Antibody mutations against a Chloroflexota zinc-binding protein

The target is a zinc-binding protein from Chloroflexota, or possibly one domain of it. Its modelled binding site spans a helix and tail near the C-terminus, a short strand, and neighbouring loops and helices.

Target sequence: MPGGDEISSRGGGEEAVSRKEDNKVLVIPCSGIGKAFGSVAREAMYMIVEELRPEETETVCLSLLTLGDEEAKDRVRSHPVITIDGCAQACAEENVKGVGGRSVANFRVVDTYREHRELKVKSVLHPGEAGRKLAHILARKVASQVDAVKAKEEMIDG

Starting antibody Fv: VH: QVQLQQWGAGLLKPSETLSLTCAVYGGSVSSSYWSWIRQPPGKGLEWIGEINRSRRTNYNPSLKSRVTMSVDTSKNQFSLKVSSVTAADTAVYFCAREGYGSFSLDVWGKGTTVTVSS VL: QSVLTQPPSASGTPGQRVSISCSGSSSLLLNVHVWWYQQLPGTAPKLLIFSNDQRPSGVPDRFSGSKSGTSASLAISGLRSEDEADYYCAAFDFSLLQTVFGTGTKVTVL

This is the structural model for those sequences.
Amino acid sequence: MPGGDEISSRGGGEEAVSRKEDNKVLVIPCSGIGKAFGSVAREAMYMIVEELRPEETETVCLSLLTLGDEEAKDRVRSHPVITIDGCAQACAEENVKGVGGRSVANFRVVDTYREHRELKVKSVLHPGEAGRKLAHILARKVASQVDAVKAKEEMIDG
Amino acid sequence: QVQLQQWGAGLLKPSETLSLTCAVYGGSVSSSYWSWIRQPPGKGLEWIGEINRSRRTNYNPSLKSRVTMSVDTSKNQFSLKVSSVTAADTAVYFCAREGYGSFSLDVWGKGTTVTVSS
Amino acid sequence: QSVLTQPPSASGTPGQRVSISCSGSSSLLLNVHVWWYQQLPGTAPKLLIFSNDQRPSGVPDRFSGSKSGTSASLAISGLRSEDEADYYCAAFDFSLLQTVFGTGTKVTVL
């Protein structure tokens, strides 16, 4: 009986693939507590990972990166990361880059807001109806970026 | 400390096939995306395409019909072919590695001058 | 076809600061990273800046990068004669799935 190959335990082959190889794109918002555009960034992330691209995306808690969690750091280093920032400090982008993460795109809520100034976002803790509409617009833009990143990762066999 | 060394025929006639090879030292060809870039005399840089560790390719659409890239893992090398060359393909050709954490090209070969005669 | 536009030339005297702009459409640049290359005469490009503002190991801190919206900038402070070279910005165009290089800037040290 050959005992050395990776298929000796039958039925679990695809689950034996490491999380590093699962091809997810990570979508990471800034924490944004107390800032109106931060709540928009967080809402956009949820729309992406739960509704628009649930099979292709996941998130990593930004606070795990700042606390130095090794699994979180390994995830952002082994997967393409798209960050969404609601403030000028760019907390998500800077924290991902600070731990050597593979940030491939950064979206700022203000850039989407400039295109949609009719949506008056007032709330500091909750996005409100206008903020949820802005988050949906932003989420669609980010989802398109996810598709493009996946296309680069899934190029034709040579 | 990855290093790239490249070679190939430098003088071609129109309609011939350009063939260039890039050897990877201090790393594995299977671990990164690899690109070819060219620079016509006195001109800027033009990206030709890339190939990843799963041998998936992504080519500049303007060149796609004439370009083939491949990887030879046993020799730790990757290669470029450009078919049906013309004088417009005269350039210095560079191989490069895509760096960690971005799509940037962080290690470059020294270049191979290719001249297509008229 | 996507274009990253740079001024064709820039100049300064030793010790001065020189800045090079790189601009493109919002579909190309708004949400993506820019990186920069130095190409000394007769040599391959060398990566100076990646992810908008990060320096690879071995690149002096007098080289700095920034990005705001659809515009990016490379700055060279304390200009030296060895900085005389061609400089290119670059970005990945996700709509065309290709790397785009800027038009290039020749820096002259006077």
């Amino acid at each position: 009986m050959p005992g050395g190959d990776e298929i000796s335990s039958r039925g679990g082959g695809e689950e034996a693939v490491s999380r590093k190889e699962d091809n997810k794109v990570l979508v990471i918002p800034c924490s944004g507590i107390g800032k109106a555009f931060g709540s928009v960034a967080r809402e956009a992330m949820y729309m992406i990972v739960e509704e628009l691209r649930p099979e292709e995306t996941e998130t990593v808690c930004l606070s795990l990166l700042t606390l130095g969690d090794e699994e979180a750091k390994d995830r952002v280093r082994s997967h393409p990361v798209i960050t969404i920032d609601g403030c000028a400090q760019a907390c998500a982008e800077e924290n991902v880059k600070g731990v050597g993460g593979r940030s491939v795109a950064n979206f700022r809520v203000v850039d989407t807001y400039r295109e949609h100034r009719e949506l008056k976002v007032k709330s500091v803790l909750h996005p409100g109806e206008a903020g949820r509409k802005l988050a949906h617009i932003l989420a669609r833009k980010v989802a398109s970026q996810v598709d493009a990143v996946k296309a680069k990762e899934e190029m034709i066999d040579g | 400390q990855v290093q790239l060394q490249q070679w190939g025929a430098g003088l071609l006639k129109p309609s011939e096939t350009l063939s260039l090879t890039c050897a990877v030292y201090g790393g594995s060809v299977s671990s990164s995306y690899w690109s070819w870039i060219r620079q016509p005399p006195g001109k800027g840089l033009e990206w030709i395409g890339e190939i990843n560790r799963s041998r998936r390719t992504n080519y500049n659409p303007s060149l796609k019909s004439r370009v083939t890239m491949s990887v030879d893992t046993s020799k730790n090398q990757f290669s470029l072919k450009v078919s049906s060359v013309t004088a417009a393909d005269t350039a210095v050709y560079f191989c490069a590695r895509e760096g960690y954490g971005s799509f940037s090209l962080d290690v470059w070969g020294k270049g191979t001058t290719v001249t297509v005669s008229s | 076809q996507s274009v990253l536009t740079q001024p064709p030339s820039a100049s300064g005297t030793p010790g001065q600061r020189v800045s090079i702009s790189c601009s493109g459409s919002s579909s190309l640049l708004l949400n993506v990273h820019v990186w920069w290359y130095q190409q000394l005469p007769g040599t391959a490009p060398k990566l100076l800046i990646f992810s908008n503002d990060q320096r690879p190991s071995g690149v002096p801190d007098r080289f700095s990068g920034s990005k705001s919206g659809t515009s990016a900038s490379l700055a060279i402070s304390g200009l030296r004669s060895e900085d005389e070279a061609d400089y290119y910005c670059a970005a990945f165009d996700f709509s065309l799935l290709q790397t785009v290089f800027g038009t290039g800037t020749k820096v002259t040290v006077l």

Nothing here is measured in a lab: every structure and outcome is a computed prediction. Numbering is sequential along each chain, and antibody residues are marked heavy or light. Each mutant is made from and compared with the baseline, the best design so far, which is initially the starting antibody.

1. Q: What does light Q54E do in CDR-L2? A: The mutant ranks lower and is set aside. The glutamine rests against target K97, on a helix, whereas the glutamate version has no reliable pose. An acid might seem a good partner for lysine, but light D53 already forms a salt bridge with it and lies near target E94, so more negative charge may be unwelcome.

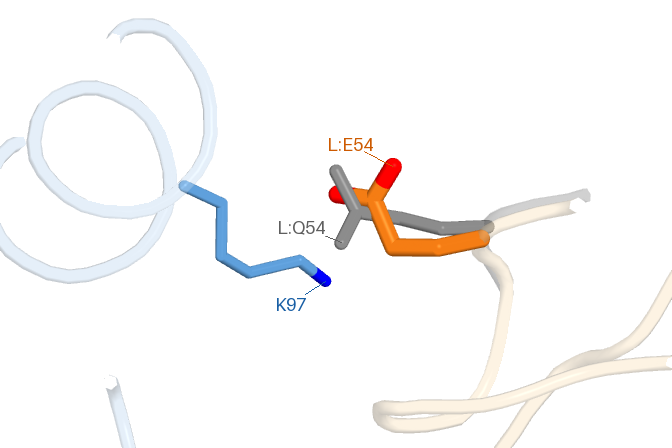
Light Q54E beside target K97, with the old side chain in gray, the new one in orange and the target in blue. In every panel, a dashed line is a polar contact in that particular model; the text follows the consensus of the predictions, so the two can differ.

2. Q: How does heavy R56F, in CDR-H2, fare? A: It is predicted to be very damaging, so the baseline stands. The arginine lies against M155 in the target's tail, and with phenylalanine the complex cannot be placed with confidence. A ring can pack well with methionine, but a flexible, positive side chain may better suit a stretch that includes target E153, E154 and D157.

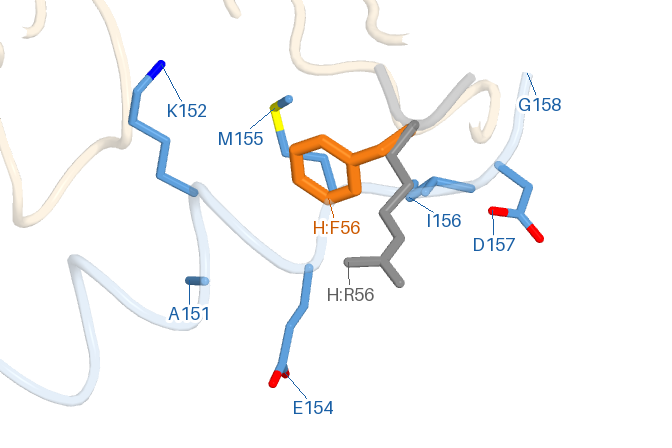
Heavy R56F laid onto the baseline pose, with target M155 and its neighbours, including E154 and D157.

3. Q: What follows from light S51D in CDR-L2? A: This mutant is expected to be a weaker binder and is dropped. The serine hydrogen-bonds to target K97 through its backbone. Aspartate could in principle do the same, yet the pose becomes uncertain, perhaps because it adds an acid close to light D53.

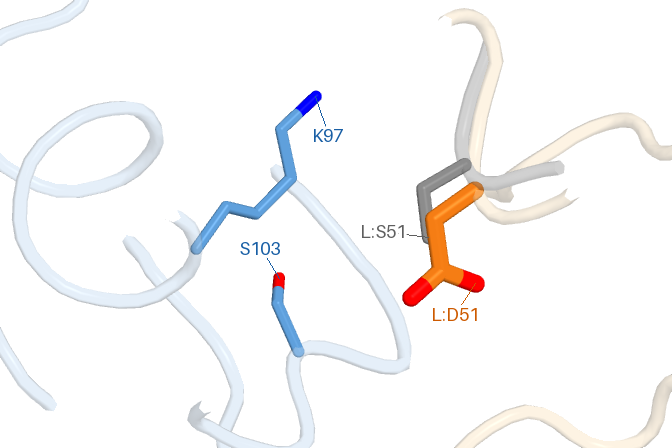
Light S51D with target K97 and S103.

4. Q: Does light L97S, in CDR-L3, change anything? A: It ranks far lower, and leucine stays. The leucine touches A151 on the target's C-terminal helix, while the serine mutant has no dependable placement. A small polar side chain probably cannot cover that nonpolar spot.

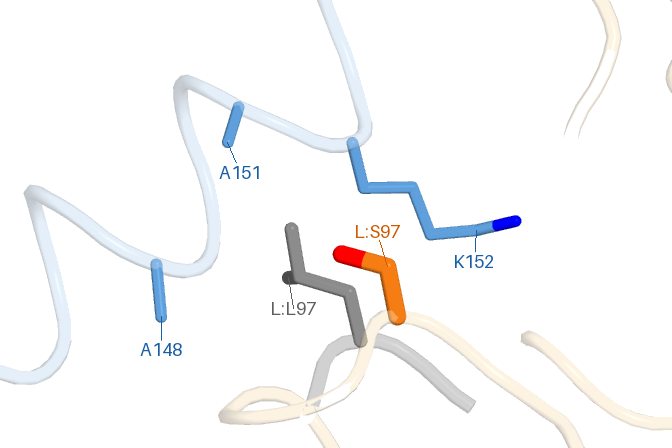
Light L97S with target A148, A151 and K152.

5. Q: What about light F92E in the same loop? A: A much weaker binder is expected, so the mutation is not kept. The phenylalanine leans on target K152, and with glutamate the arrangement is unresolved. That lysine already has salt bridges to heavy E50 and heavy E98, so a third acid plausibly crowds the charges while giving up packing along the lysine's carbon chain.

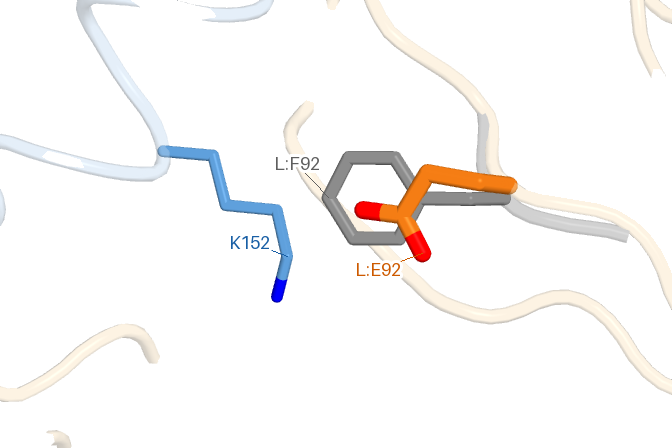
Light F92E laid onto the baseline pose, with target K152.

6. Q: How does light F94L, also in CDR-L3, compare? A: It ranks far below the baseline, which is unchanged. The ring spans target Q145, A148 and V149 on the C-terminal helix, but leucine yields no trustworthy pose. Hydrophobicity alone seems insufficient, and the patch may need a broad, flat side chain.

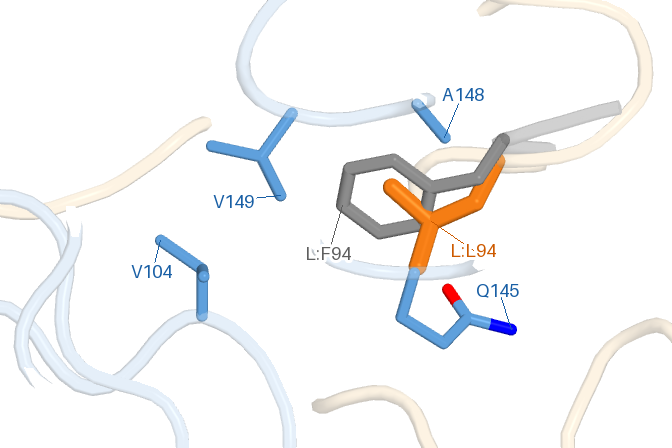
Light F94L with target V104, Q145, A148 and V149.

7. Q: And light F94R? A: This is predicted to be highly damaging, and phenylalanine remains. The ring's contacts with the helix give way to an uncertain complex. Arginine has the reach, but its charge and flexibility probably make it a poor cover for target A148 and V149.

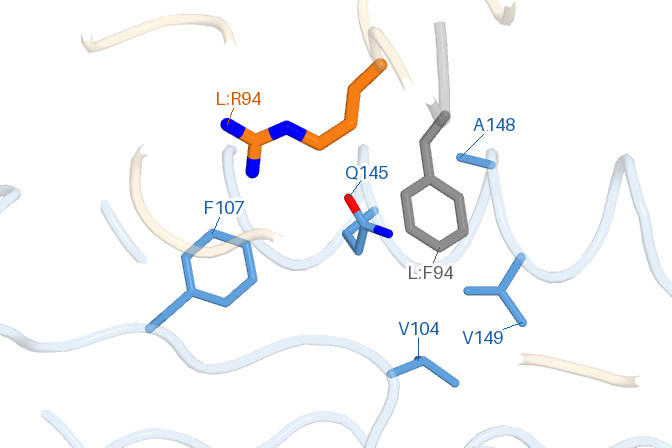
Light F94R with target V104, F107, Q145, A148 and V149.

8. Q: What is the effect of light H33N in CDR-L1? A: The mutant is expected to be a far weaker binder and goes no further. The histidine hydrogen-bonds to target E93 and to both the side chain and backbone of target S103, against which it also packs. The mutant cannot be positioned reliably. Asparagine is polar too, but may be too short to bridge this helix and loop.

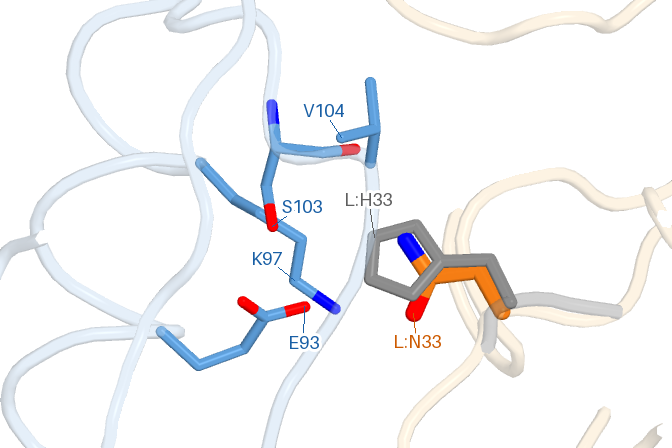
Light H33N laid onto the baseline pose, with target E93, K97, S103 and V104.

9. Q: Where does heavy R56D rank? A: Far lower, so arginine is retained. No credible pose replaces the one in which arginine meets target M155. Aspartate is short and may be repelled by the acidic tail. Like phenylalanine, it lacks the long, positive side chain that this position appears to prefer.

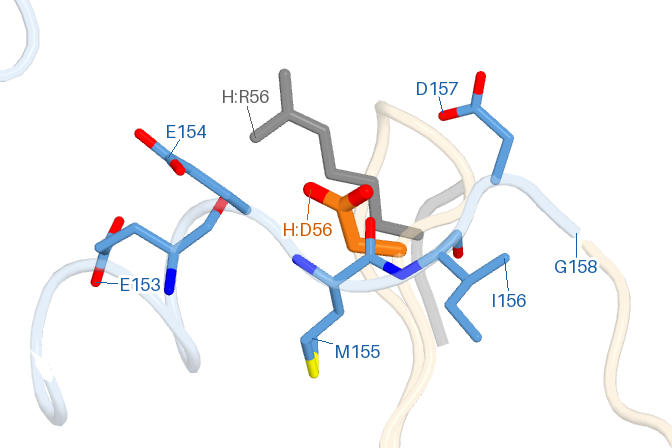
Heavy R56D laid onto the baseline pose, with target E153 through G158.

10. Q: What happens with heavy S54K in CDR-H2? A: It is predicted to be advantageous and becomes the baseline. The serine only grazes target D157, and the lysine only brushes target N23 and E154. Positive charge near the acidic tail could help, but such faint contacts do not explain the gain.

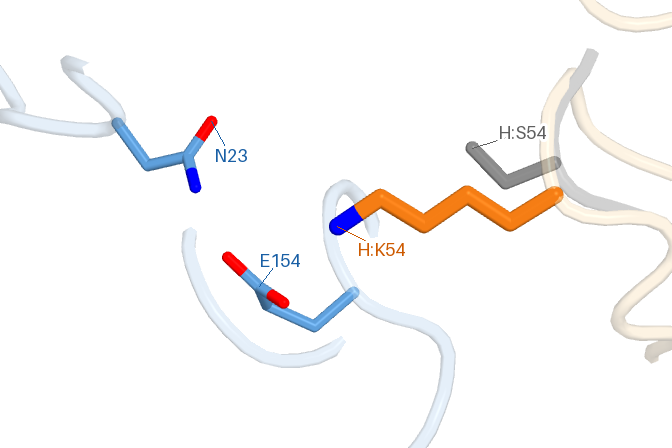
Heavy S54K with target N23 and E154.

11. Q: How does light N31P, in CDR-L1, turn out? A: It ranks lower than the new baseline and is left out. Both residues make a backbone-to-backbone hydrogen bond with N106 on the target's strand, and both sit against target F107. The contacts therefore leave the drop unexplained, although proline may strain the loop.

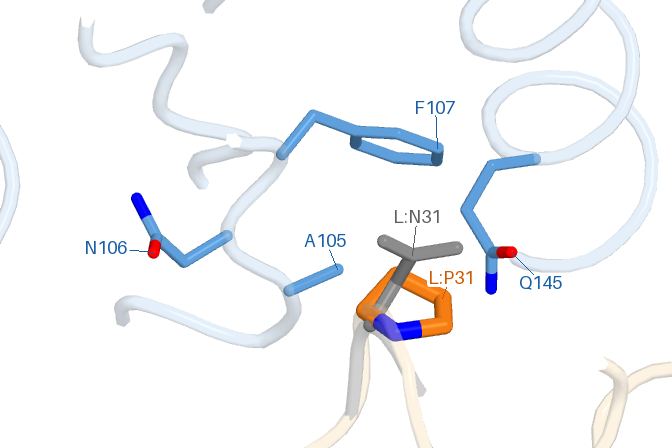
Light N31P with target A105, N106, F107 and Q145.

12. Q: What does light F94I bring to CDR-L3? A: The mutant is expected to be a much weaker binder, and the baseline holds. Where phenylalanine covers target Q145, A148 and V149, isoleucine leaves the docking in doubt. Together with leucine and arginine, this suggests that the ring's shape matters.

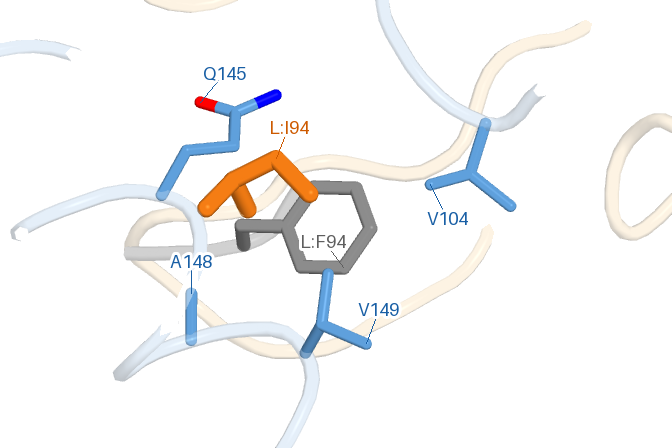
Light F94I with target V104, Q145, A148 and V149.

13. Q: How does light S51N fare in CDR-L2? A: It ranks higher and joins heavy S54K in the baseline. Asparagine keeps the backbone hydrogen bond to target K97 and also packs against that lysine. Elsewhere, heavy R53 gains a salt bridge with target E153, while heavy Y33 loses a hydrogen bond to that residue's backbone. Since the similarly sized aspartate ranks lower, the extra bulk seems useful only without negative charge.

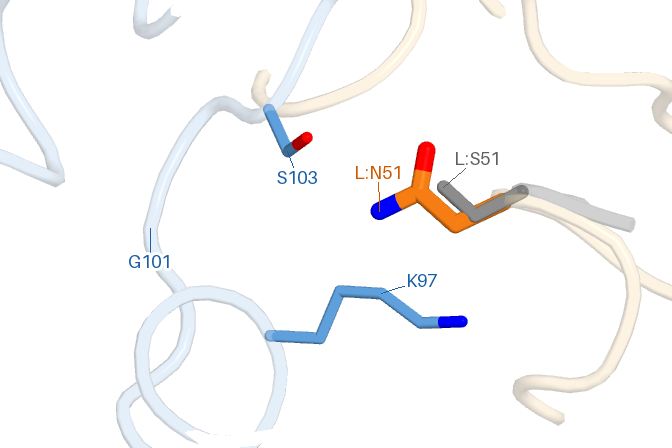
Light S51N with target K97, G101 and S103.

14. Q: What comes of heavy F103Y in CDR-H3? A: It is predicted to be strongly advantageous and is carried forward. Tyrosine preserves the ring's packing with target V104 and K152, and adds both packing and a hydrogen bond with target E153. The new hydroxyl is the likely cause, supplying a polar partner without sacrificing the ring. Heavy Y33 also regains its bond to the target E153 backbone, and the backbone of heavy Y100 bonds to target R102, though the heavy R53 salt bridge disappears.

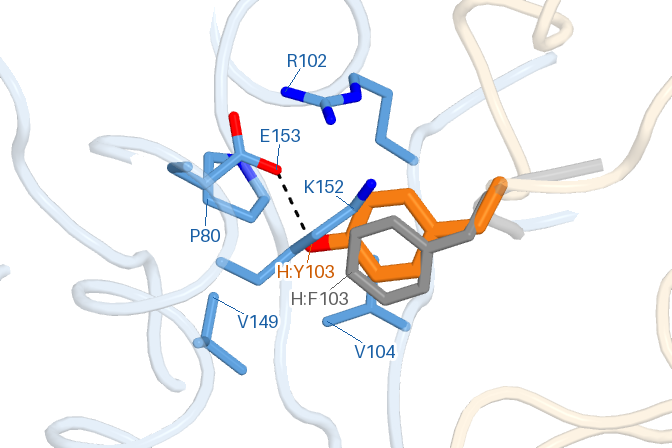
Heavy F103Y with target P80, R102, V104, V149, K152 and E153.

15. Q: And heavy Y103P, at the same position? A: It ranks far lower, so tyrosine stays. Proline makes no consistent contact with the target, giving up those with V104, K152 and E153. The antibody shifts, and heavy Y100 loses its packing and hydrogen bond with target S78. Removing the aromatic ring and constraining the loop probably both contribute.

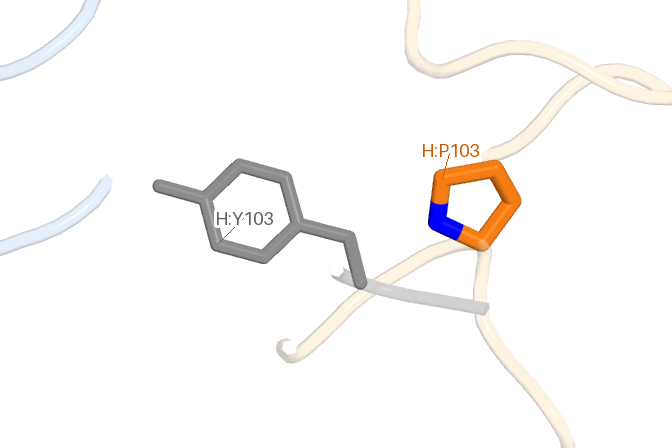
Heavy Y103P, with the baseline antibody laid onto the mutant's pose.

The best design overall combines heavy S54K, heavy F103Y and light S51N. It ranks far higher than the start, and its interface is predicted with confidence.

Final antibody Fv: VH: QVQLQQWGAGLLKPSETLSLTCAVYGGSVSSSYWSWIRQPPGKGLEWIGEINRKRRTNYNPSLKSRVTMSVDTSKNQFSLKVSSVTAADTAVYFCAREGYGSYSLDVWGKGTTVTVSS VL: QSVLTQPPSASGTPGQRVSISCSGSSSLLLNVHVWWYQQLPGTAPKLLIFNNDQRPSGVPDRFSGSKSGTSASLAISGLRSEDEADYYCAAFDFSLLQTVFGTGTKVTVL

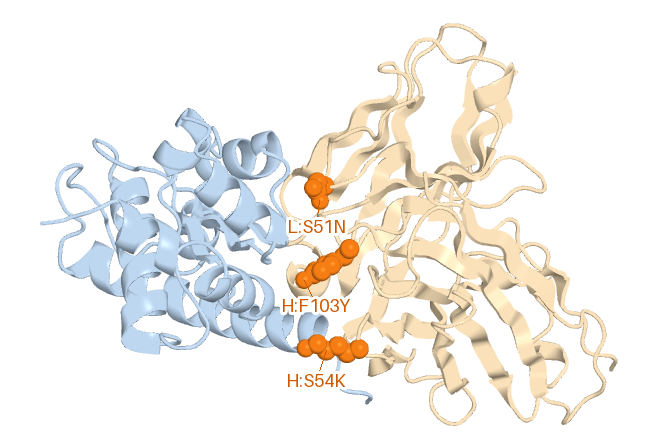
The whole final complex, with the target in pale blue, the antibody in pale orange and the side chains that differ from the start as orange spheres.

The predictions favor a binder that covers the target's C-terminal helix with large nonpolar side chains: phenylalanine at light 92 and 94, and leucine at light 97. They favor tyrosine at heavy 103, where it both packs and hydrogen-bonds to target E153. In the modelled complex, heavy E50 and E98 pair with target K152, while heavy Y33, E50, N52 and R56 surround target M155. Near that acidic tail, long positive side chains are preferred at heavy 54 and 56.

Across the rest of the site, the predictions favor histidine at light 33 to bridge target E93 and S103, asparagine at light 31 along the strand, and neutral amides at light 51 and 54 beside target K97. They argue against adding acids near target lysines that already have salt-bridge partners, replacing the interface's aromatic rings with nonaromatic side chains, and putting proline at light 31 or heavy 103.